Designing a minibinder against ClpC1

The target is the ATP-dependent Clp protease ATP-binding subunit ClpC1 from Posidoniimonas polymericola.

Target sequence: MVKPEKMTDRSRRVLAMAGEEANARGADAVEPQHLLLGLLRDQGLAQCALGNAAGLDYEKYSATLPHPNDQGGPQRELPFSEQSQSALDAAIEELSPLGHNYVGTEHLLLGLARESGGAESLDLASLGTSFSEIRAEVYGILGHDVPQ

Starting binder sequence: PGLKELIRQYISDVDNGEEIKKIKKVANLLADMAEQPYSEEKEKYGAEDDLAMFLKELIQYLELFAESDGGEMDSYMKKARDLLKEYLEMLEQ

Computed backbone of the complex, before any changes:
């Protein structure tokens, strides 16, 4: 589990926005689709990589999901689903190839994309992309060579 | 294109009077990417280190510009540009 003090401020905001998206849709947990919405709302490196790899933005992706049923209930602190926790764990593993000592939005995206195969809501192929394409975009923006 | 090239792009876009929405996109990228050197400096030398404090200020002005729509937007944009010019000089030494 990623400790909050190692996350950048932007990464913490992405997770908060994912919680908002889950609450707006009446979910019982933060799911991978909510994490992706948070990344797209941030408008930083992760949004840029997703735009380059798949032409995604917040509006386009949210349109593929059930509309939020905003009934004005209280905002709840929601647990991460098993799949979302797996993505966050994978994000930590993505630090090592980059030589980083922090968890940034790029790592959240890489972890999410790497672990998407088990979550129906994040079929990357149906979005027109793949983990390897997203990884290539992230590494390209950062100026790193893609490891083999 | 790595951090240095994006810094040069921001400076050029501001100086050439590019579309504000375009400049804001580069600002958001730079704020996100500057978290790496900020985190590294802070971990190694602490949050009160001169370079760590400089990078925190740079990130703050980039985000202030990207989020602004009012009369202070131009000031934030130009302050961020000046900080980026200073940072680029440090990186090129």
């Amino acid at each position: 589990m990623v400790k909050p003090e190692k996350m950048t401020d932007r990464s913490r905001r992405v997770l908060a926005m994912a919680g908002e998206e889950a609450n707006a849709r009446g979910a019982d947990a933060v799911e991978p689709q909510h994490l992706l919405l948070g990344l797209l709302r941030d408008q930083g490196l992760a949004q840029c990589a997703l735009g380059n790899a798949a032409g995604l933005d917040y509006e386009k992706y949210s349109a593929t999901l059930p509309h939020p049923n905003d009934q004005g209930g209280p905002q709840r602190e929601l647990p991460f689903s098993e799949q979302s926790q797996s993505a966050l764990d994978a994000a930590i593993e993505e630090l090592s190839p980059l030589g980083h000592n922090y968890v940034g939005t790029e790592h959240l995206l890489l972890g999410l994309a790497r672990e998407s195969g088990g979550a129906e809501s994040l079929d990357l192929a149906s979005l027109g992309t793949s983990f390897s394409e997203i990884r290539a975009e992230v590494y390209g923006i950062l100026g790193h060579d893609v490891p083999q | 294109p790595g951090l240095k090239e994006l810094i040069r792009q921001y400076i050029s876009d501001v100086d050439n009077g590019e579309e504000i929405k375009k400049i804001k996109k580069v600002a958001n990228l730079l704020a996100d990417m500057a978290e790496q050197p900020y985190s590294e400096e802070k971990e190694k030398y602490g949050a009160e280190d001169d370079l760590a404090m400089f990078l925190k200020e740079l990130i703050q002005y980039l985000e202030l510009f990207a989020e602004s729509d009012g009369g202070e937007m131009d000031s934030y944009m130009k302050k961020a540009r000046d900080l980026l010019k200073e940072y680029l000089e440090m990186l090129e030494q």

All structures and outcomes described here were computed, and none was measured at the bench.

The first variant carried Q36R, in the binder's second helix, and predicted affinity increased sharply. Gln36 had hydrogen-bonded to the target's His100 and rested against both His100 and Tyr102. Arginine kept only the His100 contacts. Nearby, the binder's Glu35 gained a hydrogen bond to the backbone of target Asp9, while its Ser39 lost one to Asn101. The longer, positive side chain may have let the helix settle differently, but the contacts do not explain so large a gain. This variant became the running best.

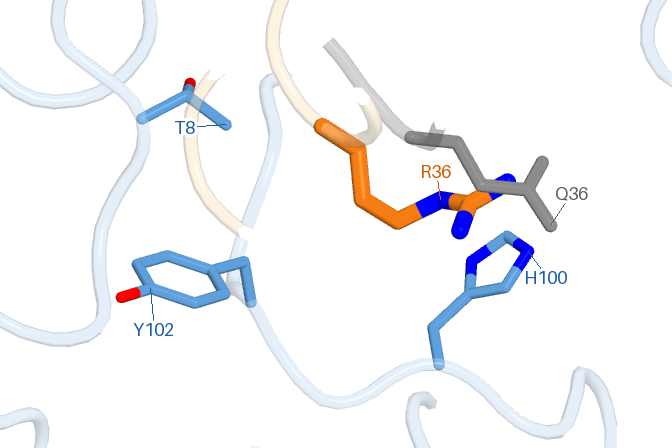
Q36R with target Thr8, His100 and Tyr102, showing the old side chain in gray, the new one in orange and the target's residues in blue. Each close-up shows one of several predicted models, with close polar atoms joined by dashes; the text follows the consensus of the predictions, so the two can differ.

With G2A and D32E added, the modelled interface deteriorated badly. Gly2, in the binder's opening loop, had formed a backbone hydrogen bond with target Ile141, whereas alanine only brushed that region. In the second helix, Glu32 kept the aspartate's hydrogen bonds to target Thr105 and the Leu45 backbone, and added a salt bridge to Arg10. The binder's Leu29 also lost contact with Ile141. Either substitution could have been responsible, and neither was kept.

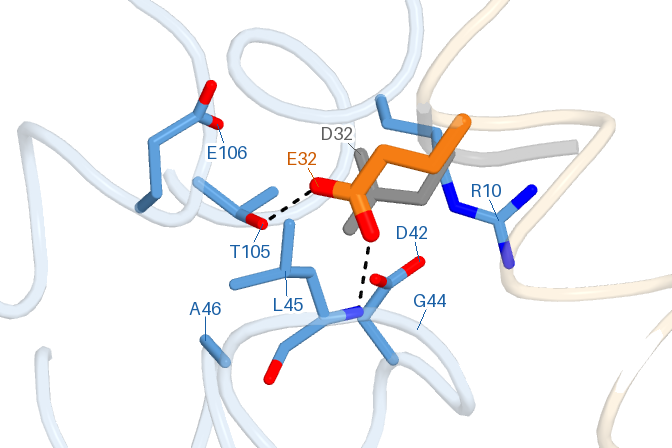
D32E with target Arg10, Asp42, Gly44, Leu45, Ala46, Thr105 and Glu106.

Pairing E35K with R36K gave a variant far inferior by the score, with no reliable bound arrangement. Glu35 had hydrogen-bonded to the backbone of target Asp9 and Arg10. A positive lysine may be unwelcome beside Arg10, and lysine at 36 lacks the flat guanidinium group that could suit the His100 ring. Both explanations are conjecture, since the substitutions came together.

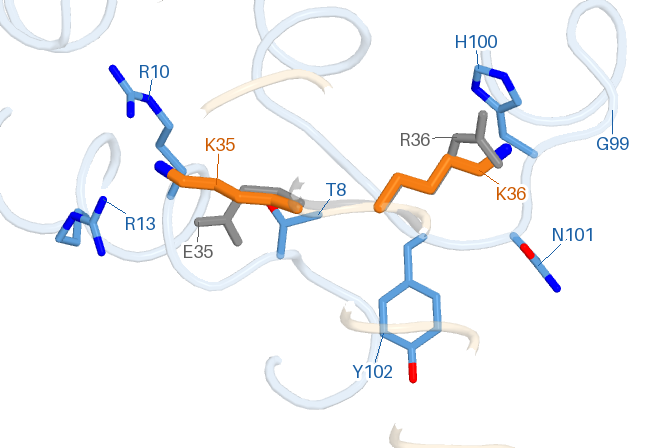
E35K and R36K laid onto the earlier design's pose, with target Thr8, Arg10, Arg13, Gly99, His100, Asn101 and Tyr102.

Predicted affinity increased when L6H and S39A were introduced. Leu6, in the binder's first helix, had hardly reached target Ile141, but histidine lay against it and hydrogen-bonded to its backbone, which a leucine side chain cannot do. Ala39 rested on target Tyr102 as serine had, and alanine generally favors a helix. The new hydrogen bond is a plausible source of the gain, although neither substitution was tested alone. Both joined Q36R in the running best.

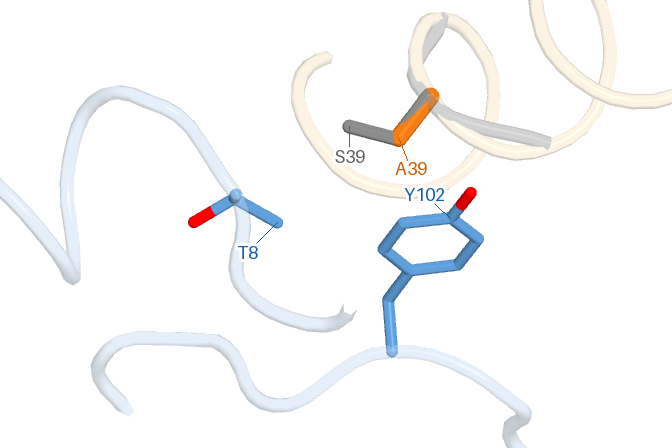
S39A with target Thr8 and Tyr102.

D32E on its own made the modelled interface deteriorate severely. The binder's Asp32 had sat against target Arg10, Gly44 and Thr105, close to the acidic Asp42 and Glu106. Glutamate preserved the hydrogen bonds to Thr105 and the Leu45 backbone, but traded the Gly44 contact for Leu45 and lost a salt bridge to Arg10. The earlier Glu32 variant had that bridge and still fared poorly, so the likelier problem is an extra methylene in a snug site flanked by negative charges.

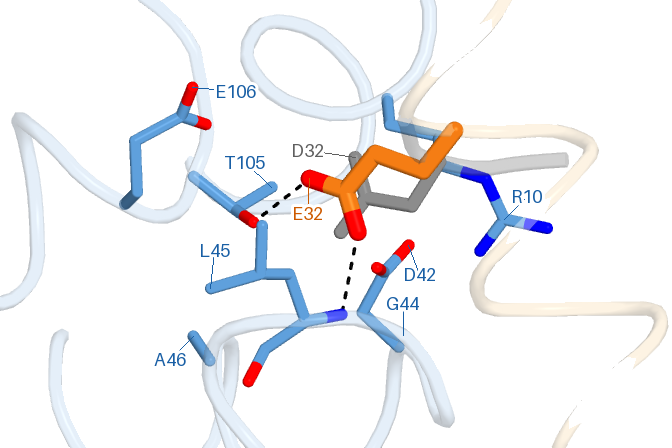
D32E with target Arg10, Asp42, Gly44, Leu45, Ala46, Thr105 and Glu106.

The combination of P1Q and E35S left predicted affinity essentially unchanged. Pro1, at the binder's tip, had only grazed target residues Gly140 to Gly143, and glutamine grazed just Gly143. Ser35 still touched target Thr8 but gave up the glutamate's hydrogen bonds to the Asp9 and Arg10 backbone. Removing a negative charge beside Asp9 may have offset that loss. The running best stayed as it was.

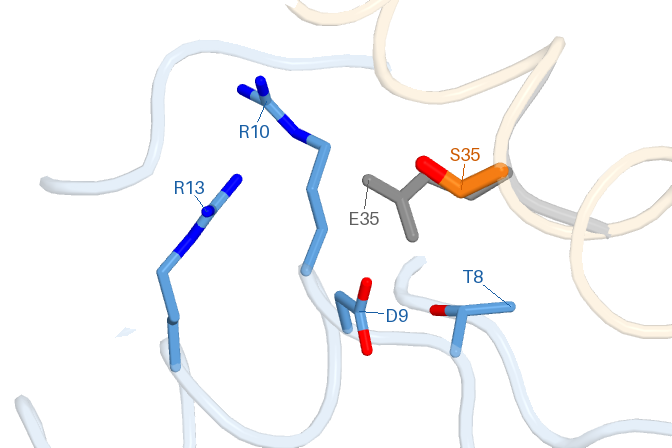
E35S with target Thr8, Asp9, Arg10 and Arg13.

D50P, in the binder's third helix, was neither superior nor inferior by the score. Neither residue made lasting contact with the target, and although proline often disrupts helices, it appeared to be tolerated here. The salt bridge from binder Asp32 to target Arg10 disappeared at no evident cost, another hint that it mattered little. The proline was not retained.

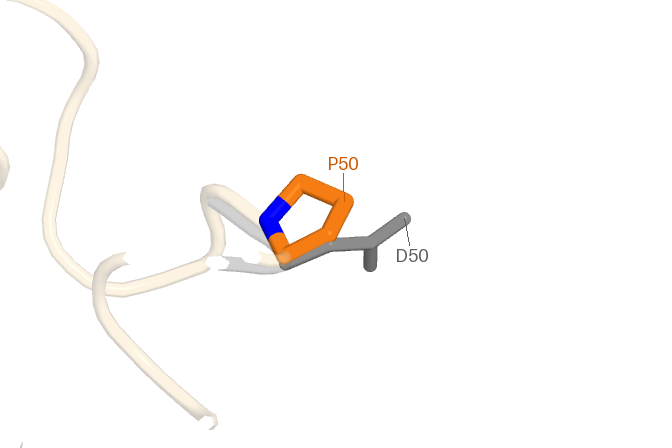
D50P, with no target residue close enough to be drawn.

Predicted affinity decreased steeply with G2S and R36M, and the binder could no longer be placed on the target with confidence. Gly2 had been in faint contact with target Ile141, Leu142 and Gly143. Methionine at 36 has no charge and little capacity to replace the arginine's hydrogen bond to target His100, while serine at 2 may have restricted a backbone that needed glycine's flexibility. The two effects could not be separated.

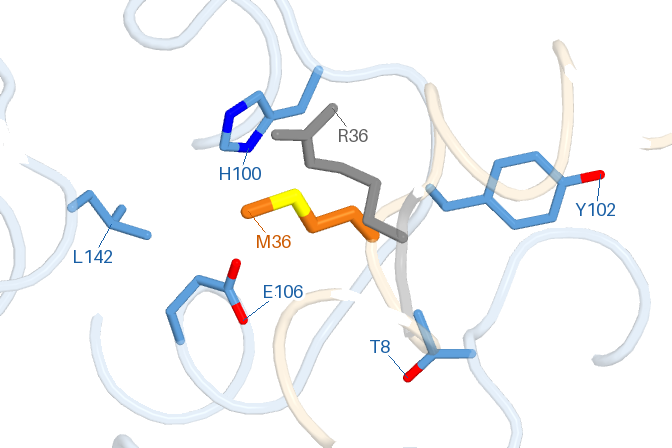
R36M laid onto the earlier design's pose, with target Thr8, His100, Tyr102, Glu106 and Leu142.

The modelled interface held steady under I20V and K21E. Both positions lie in the binder's second helix, ahead of the stretch that meets the target, and neither made sustained contact before or after. That probably explains why a smaller hydrophobic side chain and a reversed charge went unnoticed. Neither was carried forward.

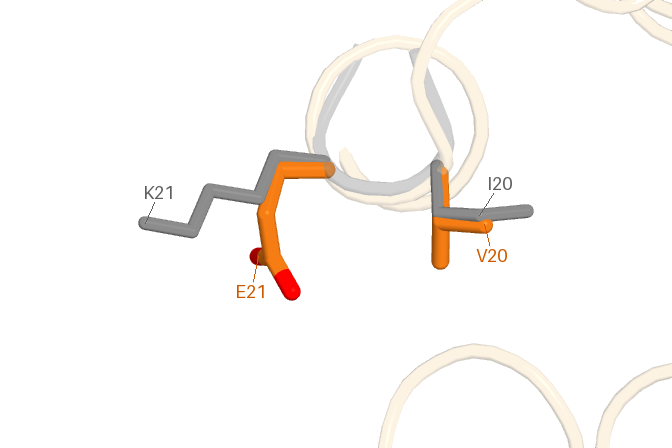
I20V and K21E, with no target residue close enough to be drawn.

D69N made no appreciable difference to predicted affinity. It replaced a carboxylate with a neutral amide of similar size in a binder loop, where neither side chain engaged the target. The running best kept its aspartate.

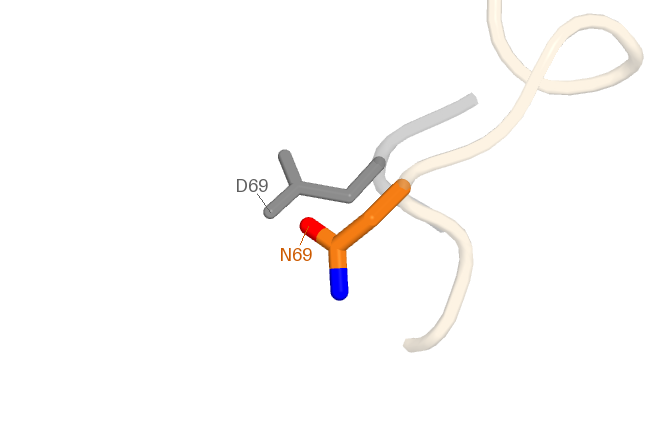
D69N, with no target residue close enough to be drawn.

E43I, in the binder's second helix, was markedly inferior by the score. Glu43 had formed a salt bridge with target Lys6 and a hydrogen bond with Tyr102, while also lying against that tyrosine. Isoleucine kept only the nonpolar contact. Elsewhere, the binder's Arg36 exchanged its hydrogen bond to His100 for a salt bridge to Glu106, its Met33 lost contact with Leu142, and its Asp32 lost the bridge to Arg10. The glutamate's polar interactions thus seem to help hold the whole helix in position.

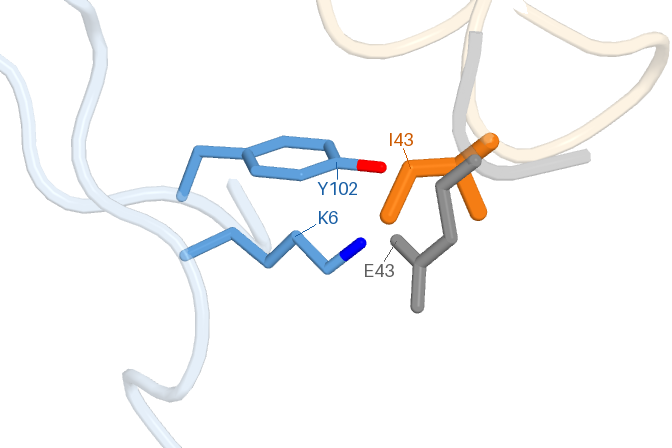
E43I with target Lys6 and Tyr102.

Predicted affinity stayed about level after M53Q and E67A. These substitutions made one position in the binder's third helix more polar and removed a charge from another. No persistent contact with the target was made or broken at either, and the pair was not adopted.

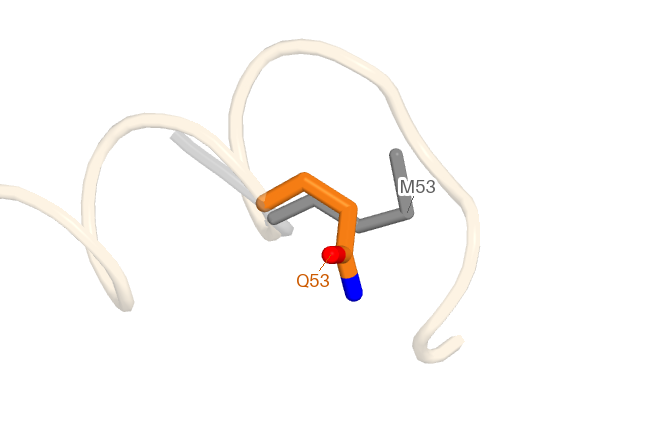
M53Q, with no target residue close enough to be drawn.

With E35N, the modelled interface neither improved nor deteriorated noticeably. Asparagine kept the glutamate's hydrogen bonds to the backbone of target Asp9 and Arg10, still touched Thr8, and removed the like-charge pairing with Asp9. The salt bridge between binder Asp32 and Arg10 dropped out again. Together with the serine variant, this suggested that position 35 did not need a negative charge, though Glu35 remained in the running best.

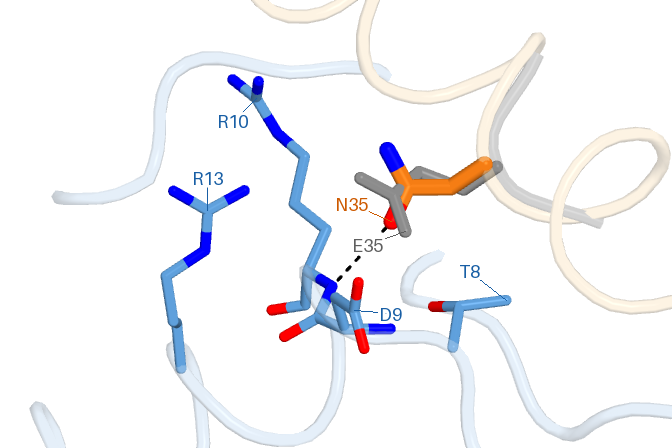
E35N with target Thr8, Asp9, Arg10 and Arg13.

Taken alone, E67A was on a par with the running best by the score and was not kept. Neither glutamate nor alanine at this third-helix position held any contact with the target. The result also implied that M53Q had been roughly neutral in the earlier pair.

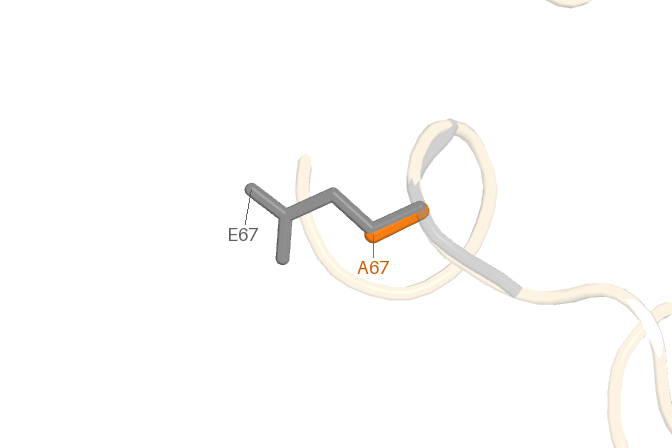
E67A, with no target residue close enough to be drawn.

When E43Y was combined with E63F, predicted affinity decreased. Tyr43 only skimmed target Lys6 and Tyr102, losing the glutamate's salt bridge and hydrogen bond. Glu63, in the binder's third helix, had formed salt bridges with target Arg10 and Arg13, whereas phenylalanine found no stable contact. The binder's Glu35 picked up a bridge to Arg13, perhaps in partial compensation. Uncharged rings seem poor partners for these basic residues, but the share of each substitution is unknown.

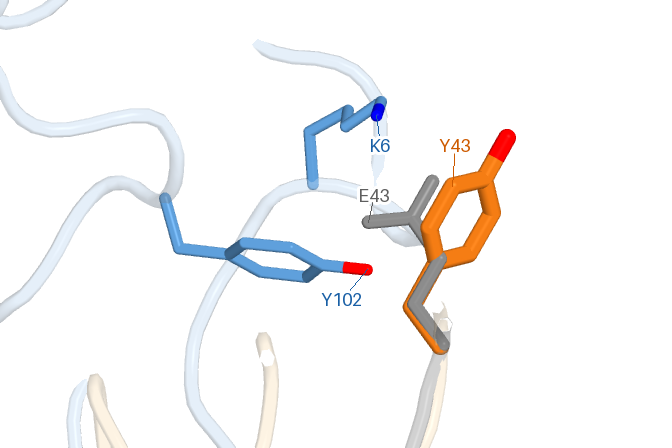
E43Y with target Lys6 and Tyr102.

The best design overall carried L6H, Q36R and S39A. It was far superior to the starting binder by the score, and its interface was modelled with confidence.

Final binder sequence: PGLKEHIRQYISDVDNGEEIKKIKKVANLLADMAERPYAEEKEKYGAEDDLAMFLKELIQYLELFAESDGGEMDSYMKKARDLLKEYLEMLEQ

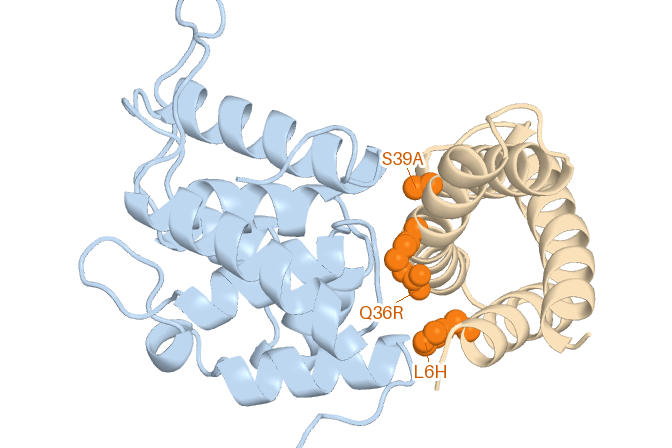
The whole final complex, with the target in pale blue, the binder in pale orange and the side chains that differ from the start as orange spheres.

For this target, the predictions favor a binder whose second helix carries most of the interface, with arginine at 36 against target His100, a short aspartate at 32 bonding to Thr105 and the Leu45 backbone, and glutamate at 43 engaging Lys6 and Tyr102. Histidine at 6, reaching the target's Ile141 backbone, and a small alanine at 39, on Tyr102, were favored as a pair. The binder's Leu29 and Met33 provide hydrophobic cover for Leu45, Ile141 and Leu142, while its Asn28 bonds to Arg10 and its Glu63 pairs with Arg10 and Arg13, though none of these was tested alone. Position 35 tolerates neutral polar side chains, and changes away from the interface offer little.

The predictions argue most clearly against lengthening Asp32 to glutamate or replacing Glu43 with an uncharged, bulky side chain. On weaker evidence from paired substitutions, they also disfavor replacing Gly2 or Glu63, and placing lysine at 35 or either lysine or methionine at 36.